# Swapping side chains on a minibinder for Csm2

Our target is the type III-A CRISPR-associated protein Csm2, from an unclassified Desulfurobacterium.

Target sequence: MSAIEELTGRIKAEKGKKLTQILTDEEILKPGKFADKIASDLELKKKFKTAQLRKVFNKVKEIERAIERGEDYKSKILELYPKLAYSTGRGLMPKNFFKLLTLLLEKAEKNKEDAKMVVKLITAIVAYSKLHGDRG

Starting binder: SEYAERELASLRERLDELKEIIDEFAERIGDAGSGMRILARALYADLEERFEELAASRDDGEVFEEGAEQLRGQFEFVREFFQEALEEQ

Predicted complex (target, then binder):
Amino acid sequence: MSAIEELTGRIKAEKGKKLTQILTDEEILKPGKFADKIASDLELKKKFKTAQLRKVFNKVKEIERAIERGEDYKSKILELYPKLAYSTGRGLMPKNFFKLLTLLLEKAEKNKEDAKMVVKLITAIVAYSKLHGDRG
Amino acid sequence: SEYAERELASLRERLDELKEIIDEFAERIGDAGSGMRILARALYADLEERFEELAASRDDGEVFEEGAEQLRGQFEFVREFFQEALEEQ
């Protein structure tokens, strides 16, 4: 079972709770924890190339800035859904990562603190991916 | 070819079934699920576009056969995804 599937299962097991009630920053951000393990996932590295990951990252940074400025961050979250649809419909995204992202975005849509945690998680995944060198 | 036309008819049927599932999902979640409704409709639109691209390649035997297999797999994934989402409503 991959870390992607493990995190998905963890969130689904406590459906109805805020993401911040299910997970801690430590569990997602520290070396060897979820963000690191997800960035190291072989299927993700094989199928979800740097260009696609950067598109998601850029949108996530837009969300972060909107939150910091007190602006409408929810509409920026919604803009990610068509991008996920395109990537998944074209086979550019692993199925398990697509499922995880949809769960995360649903949480982010409903609660600002969850949106902040989703931003942290995706940012950390990208950071660990660069640290690992995006090698095959 | 007769083979390609049979594949396209089968895939069209599956795409129509997907539309029914997606429309049911979008109706069930209503206004409260705006992100997932956007996702459902965008994904259907993209898969319909991929179907049209496949149809346009029907005379390119190897390209068509590979594309049909990939698209059939993707239709099944999306169907299962939204059926699971419906169960969770």

Every structure and outcome we discuss is computed, and none is measured.

## D46E and Q74T

The predicted outcome of D46E with Q74T is a gain in binding. On the binder's second helix, E46 keeps the aspartate's packing against target Y86 and its salt bridge to R90, and the longer side chain now also packs against G89 and R90. On the third helix, T74 gives up a hydrogen bond to target T88's backbone and only grazes T88 and G89. Glutamate's reach may explain the gain, though neither swap is tested alone. This variant becomes the reference, the design we build on and compare against.

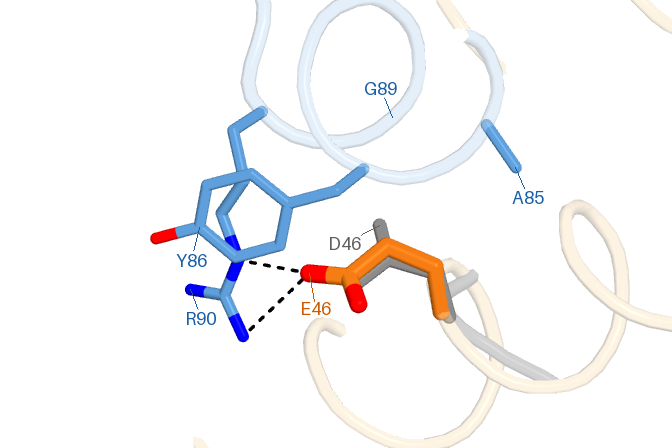
D46E beside target A85, Y86, G89 and R90, with the old side chain gray, the new one orange and target residues blue. Throughout, dashed lines are the polar contacts of just the one model drawn; some don't hold up in repeat predictions, and the text doesn't count them.

## E2M and G73D

Given E2M and G73D, the model would expect essentially unaltered binding. Binder position 2, on the first helix, has no lasting target contact either way. On the third helix, D73 forms a salt bridge with target K95, which glycine only brushes. Perhaps water competes too well for these charges for the pairing to matter. We keep the reference.

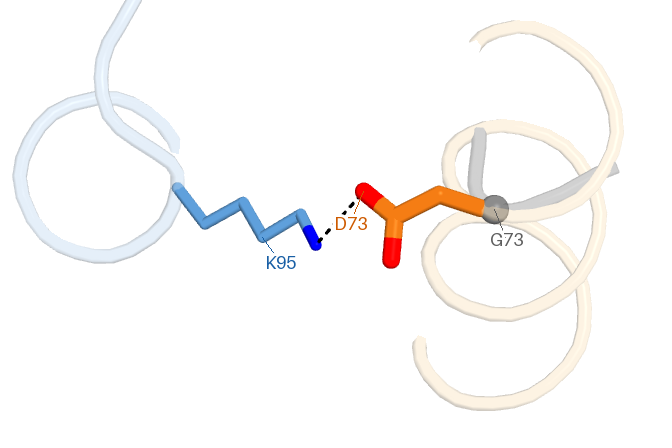
G73D with target K95.

## E49K, F81L and E88K

Together, E49K, F81L and E88K appear to compromise predicted binding severely. The variant cannot be placed reliably, so we reason from the reference. There, binder E49 pairs with target R90, and E88 lies near target K12 and K15, so both new lysines would face positive charges. Leucine would also cover less of target F98, K99 and T102 than binder F81 does. Any of these could contribute, and we keep none.

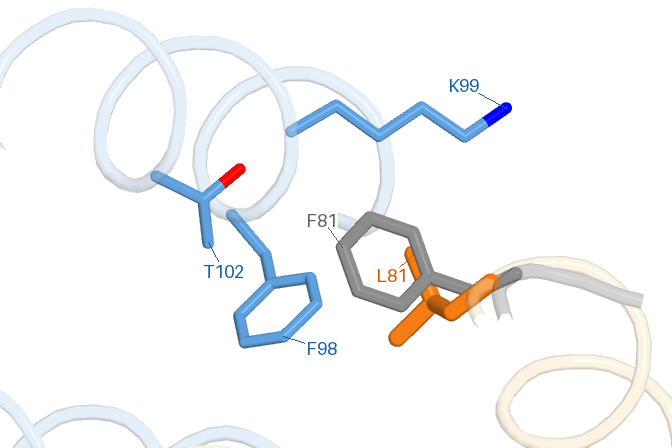
F81L laid onto the reference pose, with target F98, K99 and T102.

## G33N and L39W

Carrying G33N and L39W, the binder is probably far weaker than the reference, and its pose is uncertain. Binder G33 sits in a loop without steady target contact. L39, on the second helix, nestles against target Y81, L84, A85 and F98. Tryptophan may be too bulky for that hydrophobic patch, although losing a flexible loop glycine could matter too. The reference stays.

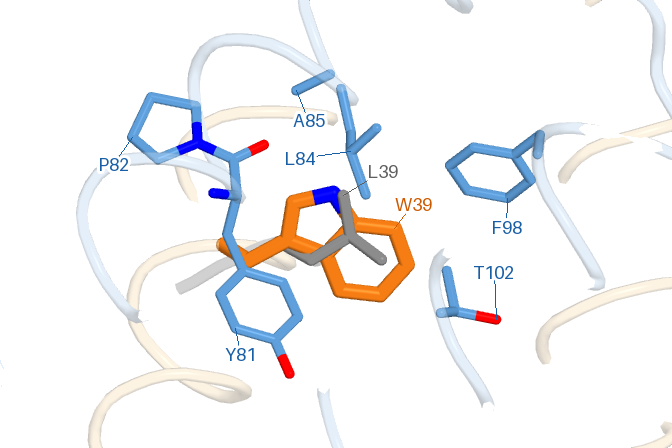
L39W laid onto the reference pose, with target Y81, P82, L84, A85, F98 and T102.

## S34A and L39W

S34A with L39W probably impairs binding greatly, again leaving no dependable pose. In the reference, binder loop residue S34 only skims target L78 and E109. Tryptophan 39 now accompanies a large loss with different partner swaps, which strengthens our suspicion of crowding without isolating it. We discard both swaps.

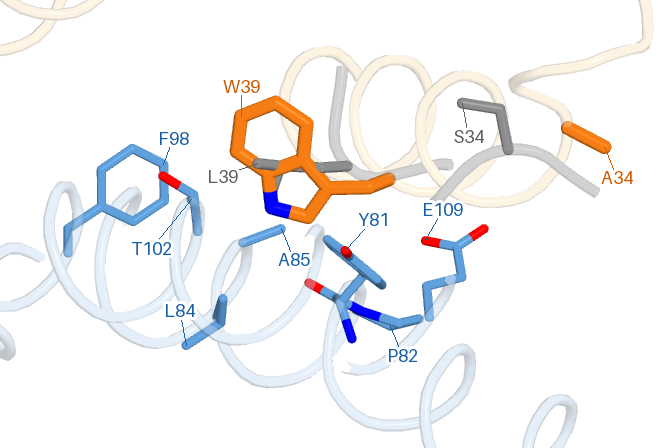
L39W and S34A laid onto the reference pose, with target Y81, P82, L84, A85, F98, T102 and E109.

## G33L, L39H and E46D

Now take G33L, L39H and E46D, and the modelled hold is much looser. With no trustworthy pose, we can only infer why. Histidine puts a polar ring where binder L39 meets hydrophobic surface, aspartate shortens the reach toward target R90, and leucine restricts the binder's loop. Since the starting design docks with D46, the other swaps are likelier causes. Nothing carries forward.

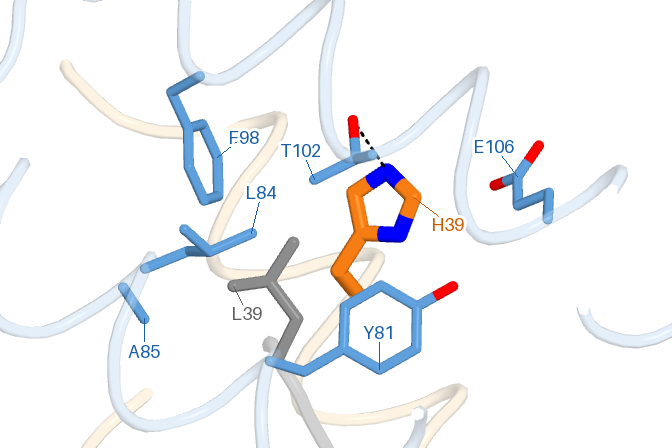
L39H with target Y81, L84, A85, F98, T102 and E106.

## L47M and R50K

The expected outcome of L47M with R50K is a loss of binding. Both sit on the binder's second helix. L47 packs against target G89, a contact methionine lets go. R50 packs against G89 and R90 and hydrogen-bonds to the G89 backbone, while lysine retains only the R90 packing and the like charge nearby. Despite some new packing elsewhere, leaving G89 less covered may be the cost. We stay with the reference.

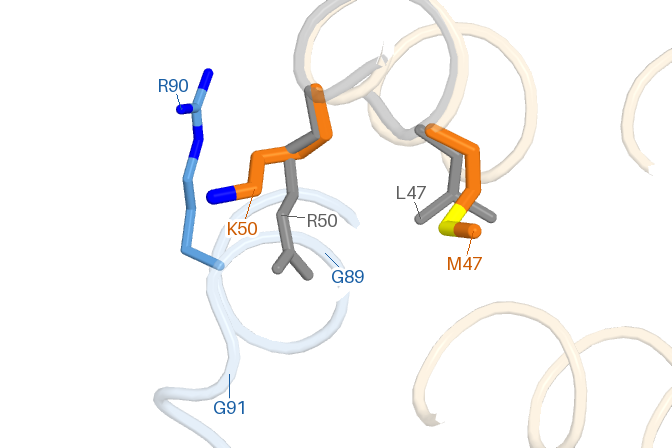
R50K and L47M with target G89, R90 and G91.

## L18A, I21A and A85K

Given L18A, I21A and A85K, the model would expect improved binding. Binder positions 18 and 21, on the first helix, stay clear of the target. On the third helix, binder A85 has no steady contact, but lysine is long enough to form a salt bridge with target E106. Binder E88 also pairs with target K12, and T74 settles against G89, while L39 loses target L84. The lysine is an appealing explanation, but the alanines could help by shifting the helices. All these swaps enter the new reference.

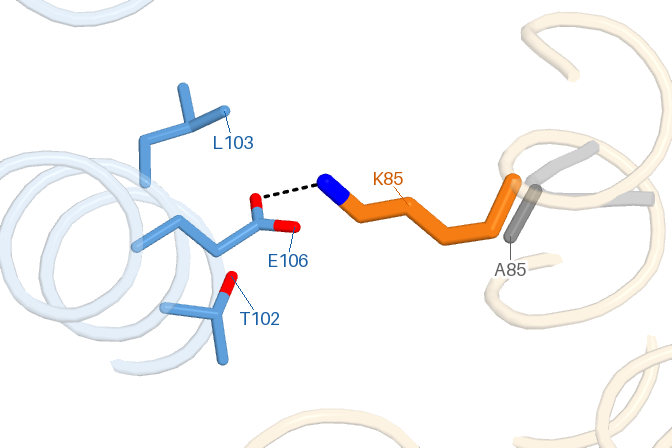
A85K with target T102, L103 and E106.

## E46Q, R50Y and F81W

In the predictions, E46Q, R50Y and F81W appear to compromise binding badly, and no convincing pose emerges. Glutamine removes the charge that pairs binder E46 with target R90. Tyrosine replaces the arginine that bonds to target G89's backbone, and tryptophan enlarges the ring resting on target F98, K99 and T102. We cannot separate these effects, and the reference stands.

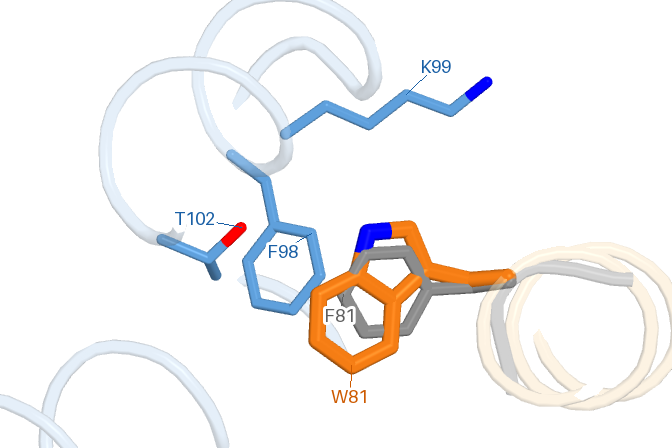
F81W laid onto the reference pose, with target F98, K99 and T102.

## L39F and E46W

Carrying L39F and E46W, the binder is probably much weaker, with no settled position on the target. Phenylalanine keeps binder position 39 hydrophobic, so if it contributes, leucine's shape may matter against target Y81, A85 and F98. Tryptophan also puts uncharged bulk where binder E46 meets target Y86 and R90. Neither swap is kept.

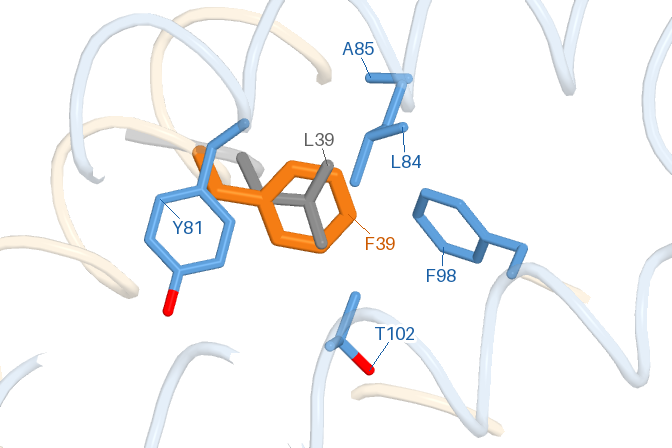
L39F with target Y81, L84, A85, F98 and T102.

## A42V, L43A and F81N

A42V, L43A and F81N probably impair binding severely, and the pose is unresolved. In the reference, binder A42 sits lightly by target P82 and A85, L43 packs against that same A85, and F81 covers target F98, K99 and T102. The swaps add branching at 42 and strip hydrophobic surface from 43 and 81, plausibly undermining both contacting helices. We keep the reference.

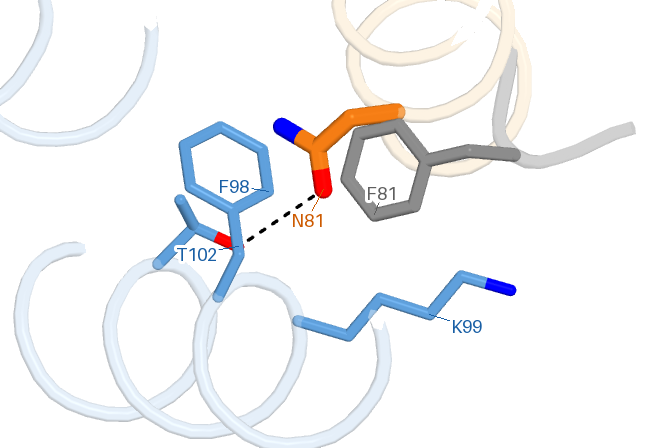
F81N with target F98, K99 and T102.

## L43P, L71F and K85L

Make the swaps L43P, L71F and K85L, and the predicted hold is far looser, without a credible pose. Proline lacks the backbone hydrogen a helix needs, so it may distort the binder where L43 meets target A85. Leucine 85 cannot form the salt bridge to target E106, and phenylalanine enlarges binder L71, which only grazes target G89. We set the variant aside.

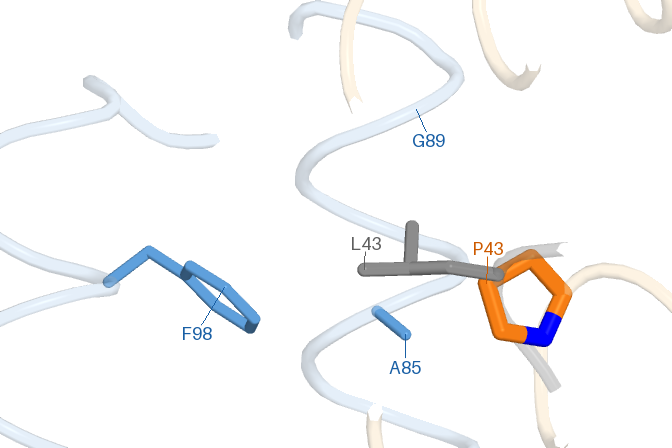
L43P with target A85, G89 and F98.

## S34R and F77I

The computed outcome of S34R with F77I is a large loss of binding, and the binder cannot be placed with confidence. Binder F77, on the third helix, spreads across target T88, K95, F98 and K99. Isoleucine, smaller and branched, may not fill that space. Arginine also adds bulk and charge to the binder loop near target L78 and E109, so the cause stays open. The reference is unchanged.

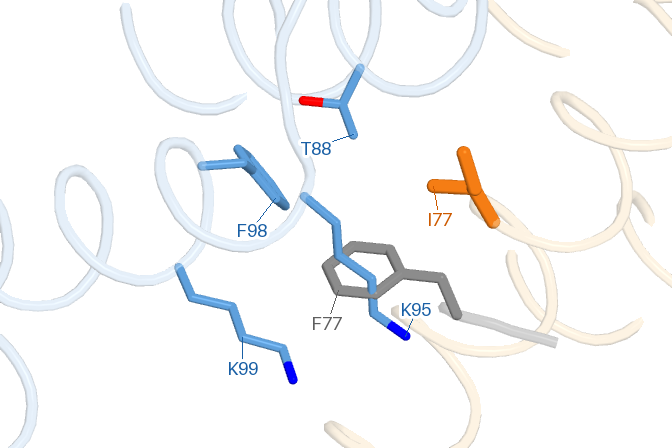
F77I with target T88, K95, F98 and K99.

## R50Y and L71F

Given R50Y and L71F, the model would expect greatly diminished binding. Binder Y50 only brushes target G89, losing arginine's backbone hydrogen bond and its packing against G89 and R90. F71 loses leucine's faint contact with G89, and binder I38 leaves target Y81. Shedding the like charge beside R90 does not rescue the variant, perhaps because arginine's fit matters more. We keep neither swap.

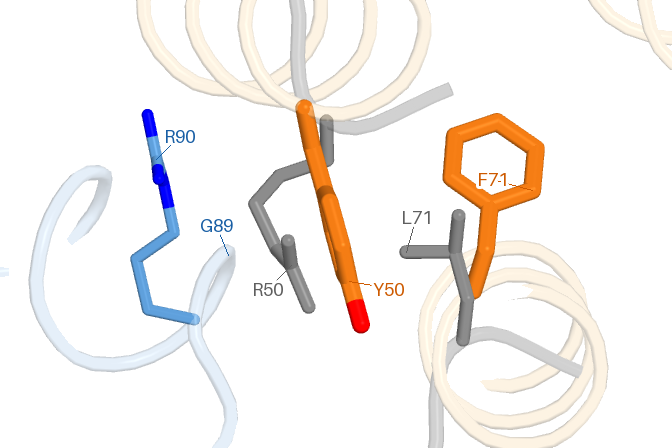
R50Y and L71F with target G89 and R90.

## S34V and E46A

S34V with E46A appears to be neutral for predicted binding. Binder A46 loses the R90 salt bridge and only skims target A85 and Y86, while V34 now packs against target L78. Binder R50 and T74 release target G89, but Q70 bonds to its backbone, and A42 and L43 gain packing on target P82 and T88. These gains may offset the losses, so neither E46's salt bridge nor R50's hydrogen bond looks indispensable. The reference stays.

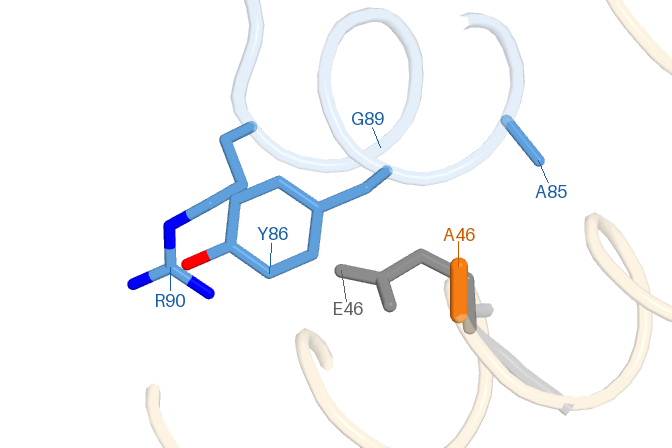
E46A with target A85, Y86, G89 and R90.

## G35N and L47K

Carrying G35N and L47K, the binder is probably far weaker than the reference. Binder G35, early in the second helix, hydrogen-bonds through its backbone to target E109. Asparagine bonds to and packs against both Y81 and E109, which sounds attractive. But binder I38 loses target Y81 and P82, and L39 loses A85, suggesting that the added side chain props the helix away. K47 grazes target G89 much as leucine does, though its charge could also hurt. Both swaps are dropped.

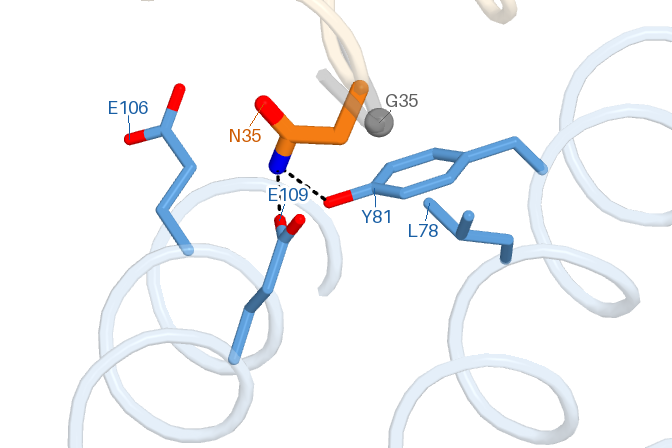
G35N with target L78, Y81, E106 and E109.

## A42S and G61P

A42S with G61P probably makes no difference to binding. Binder S42 touches target P82 and A85 as lightly as alanine does, suggesting that a small side chain suffices. Binder position 61 lies in a loop and stays off the target. We keep the reference.

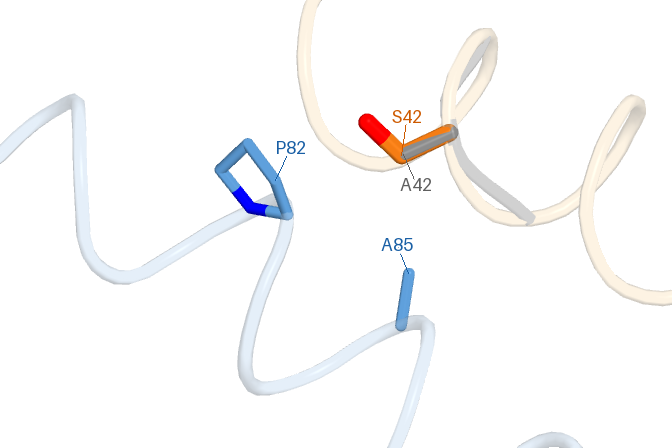
A42S with target P82 and A85.

## What Csm2 wants from a binder

The best design carries L18A, I21A, D46E, Q74T and A85K. It has a confidently modelled interface and is predicted to bind far better than the start.

Final binder: SEYAERELASLRERLDEAKEAIDEFAERIGDAGSGMRILARALYAELEERFEELAASRDDGEVFEEGAEQLRGTFEFVREFFQEKLEEQ

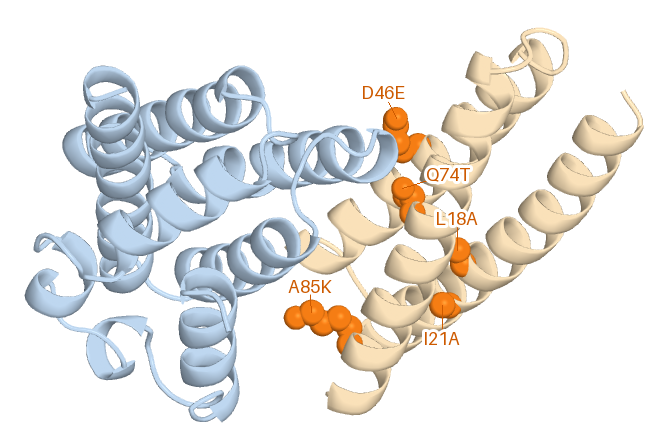
The final complex, with the target pale blue, the binder pale orange and side chains that differ from the start as orange spheres.

Remembering that these swaps come in groups, we can say that the predictions favor a closely fitted hydrophobic center. On the binder's second helix, I38, L39 and L43 cover target L78, Y81, P82, A85 and F98. On the third, phenylalanines 77 and 81 share target F98 and K99. Glycine at binder position 35 seems to allow a close approach to target E109, and position 42 accepts alanine or serine.

Around that center, the predictions favor complementary charges: binder glutamates 46, 49 and 53 toward target R90, glutamates 84 and 88 toward K12, and lysine 85 toward E106. Binder R50 is favored beside target G89 despite the neighboring positive charge.

They argue against aromatic rings at binder position 39, resizing the phenylalanines, proline within the second helix, and lysines at 49 and 88. An extra salt bridge or hydrogen bond guarantees no predicted gain, especially when it comes at the expense of the central packing.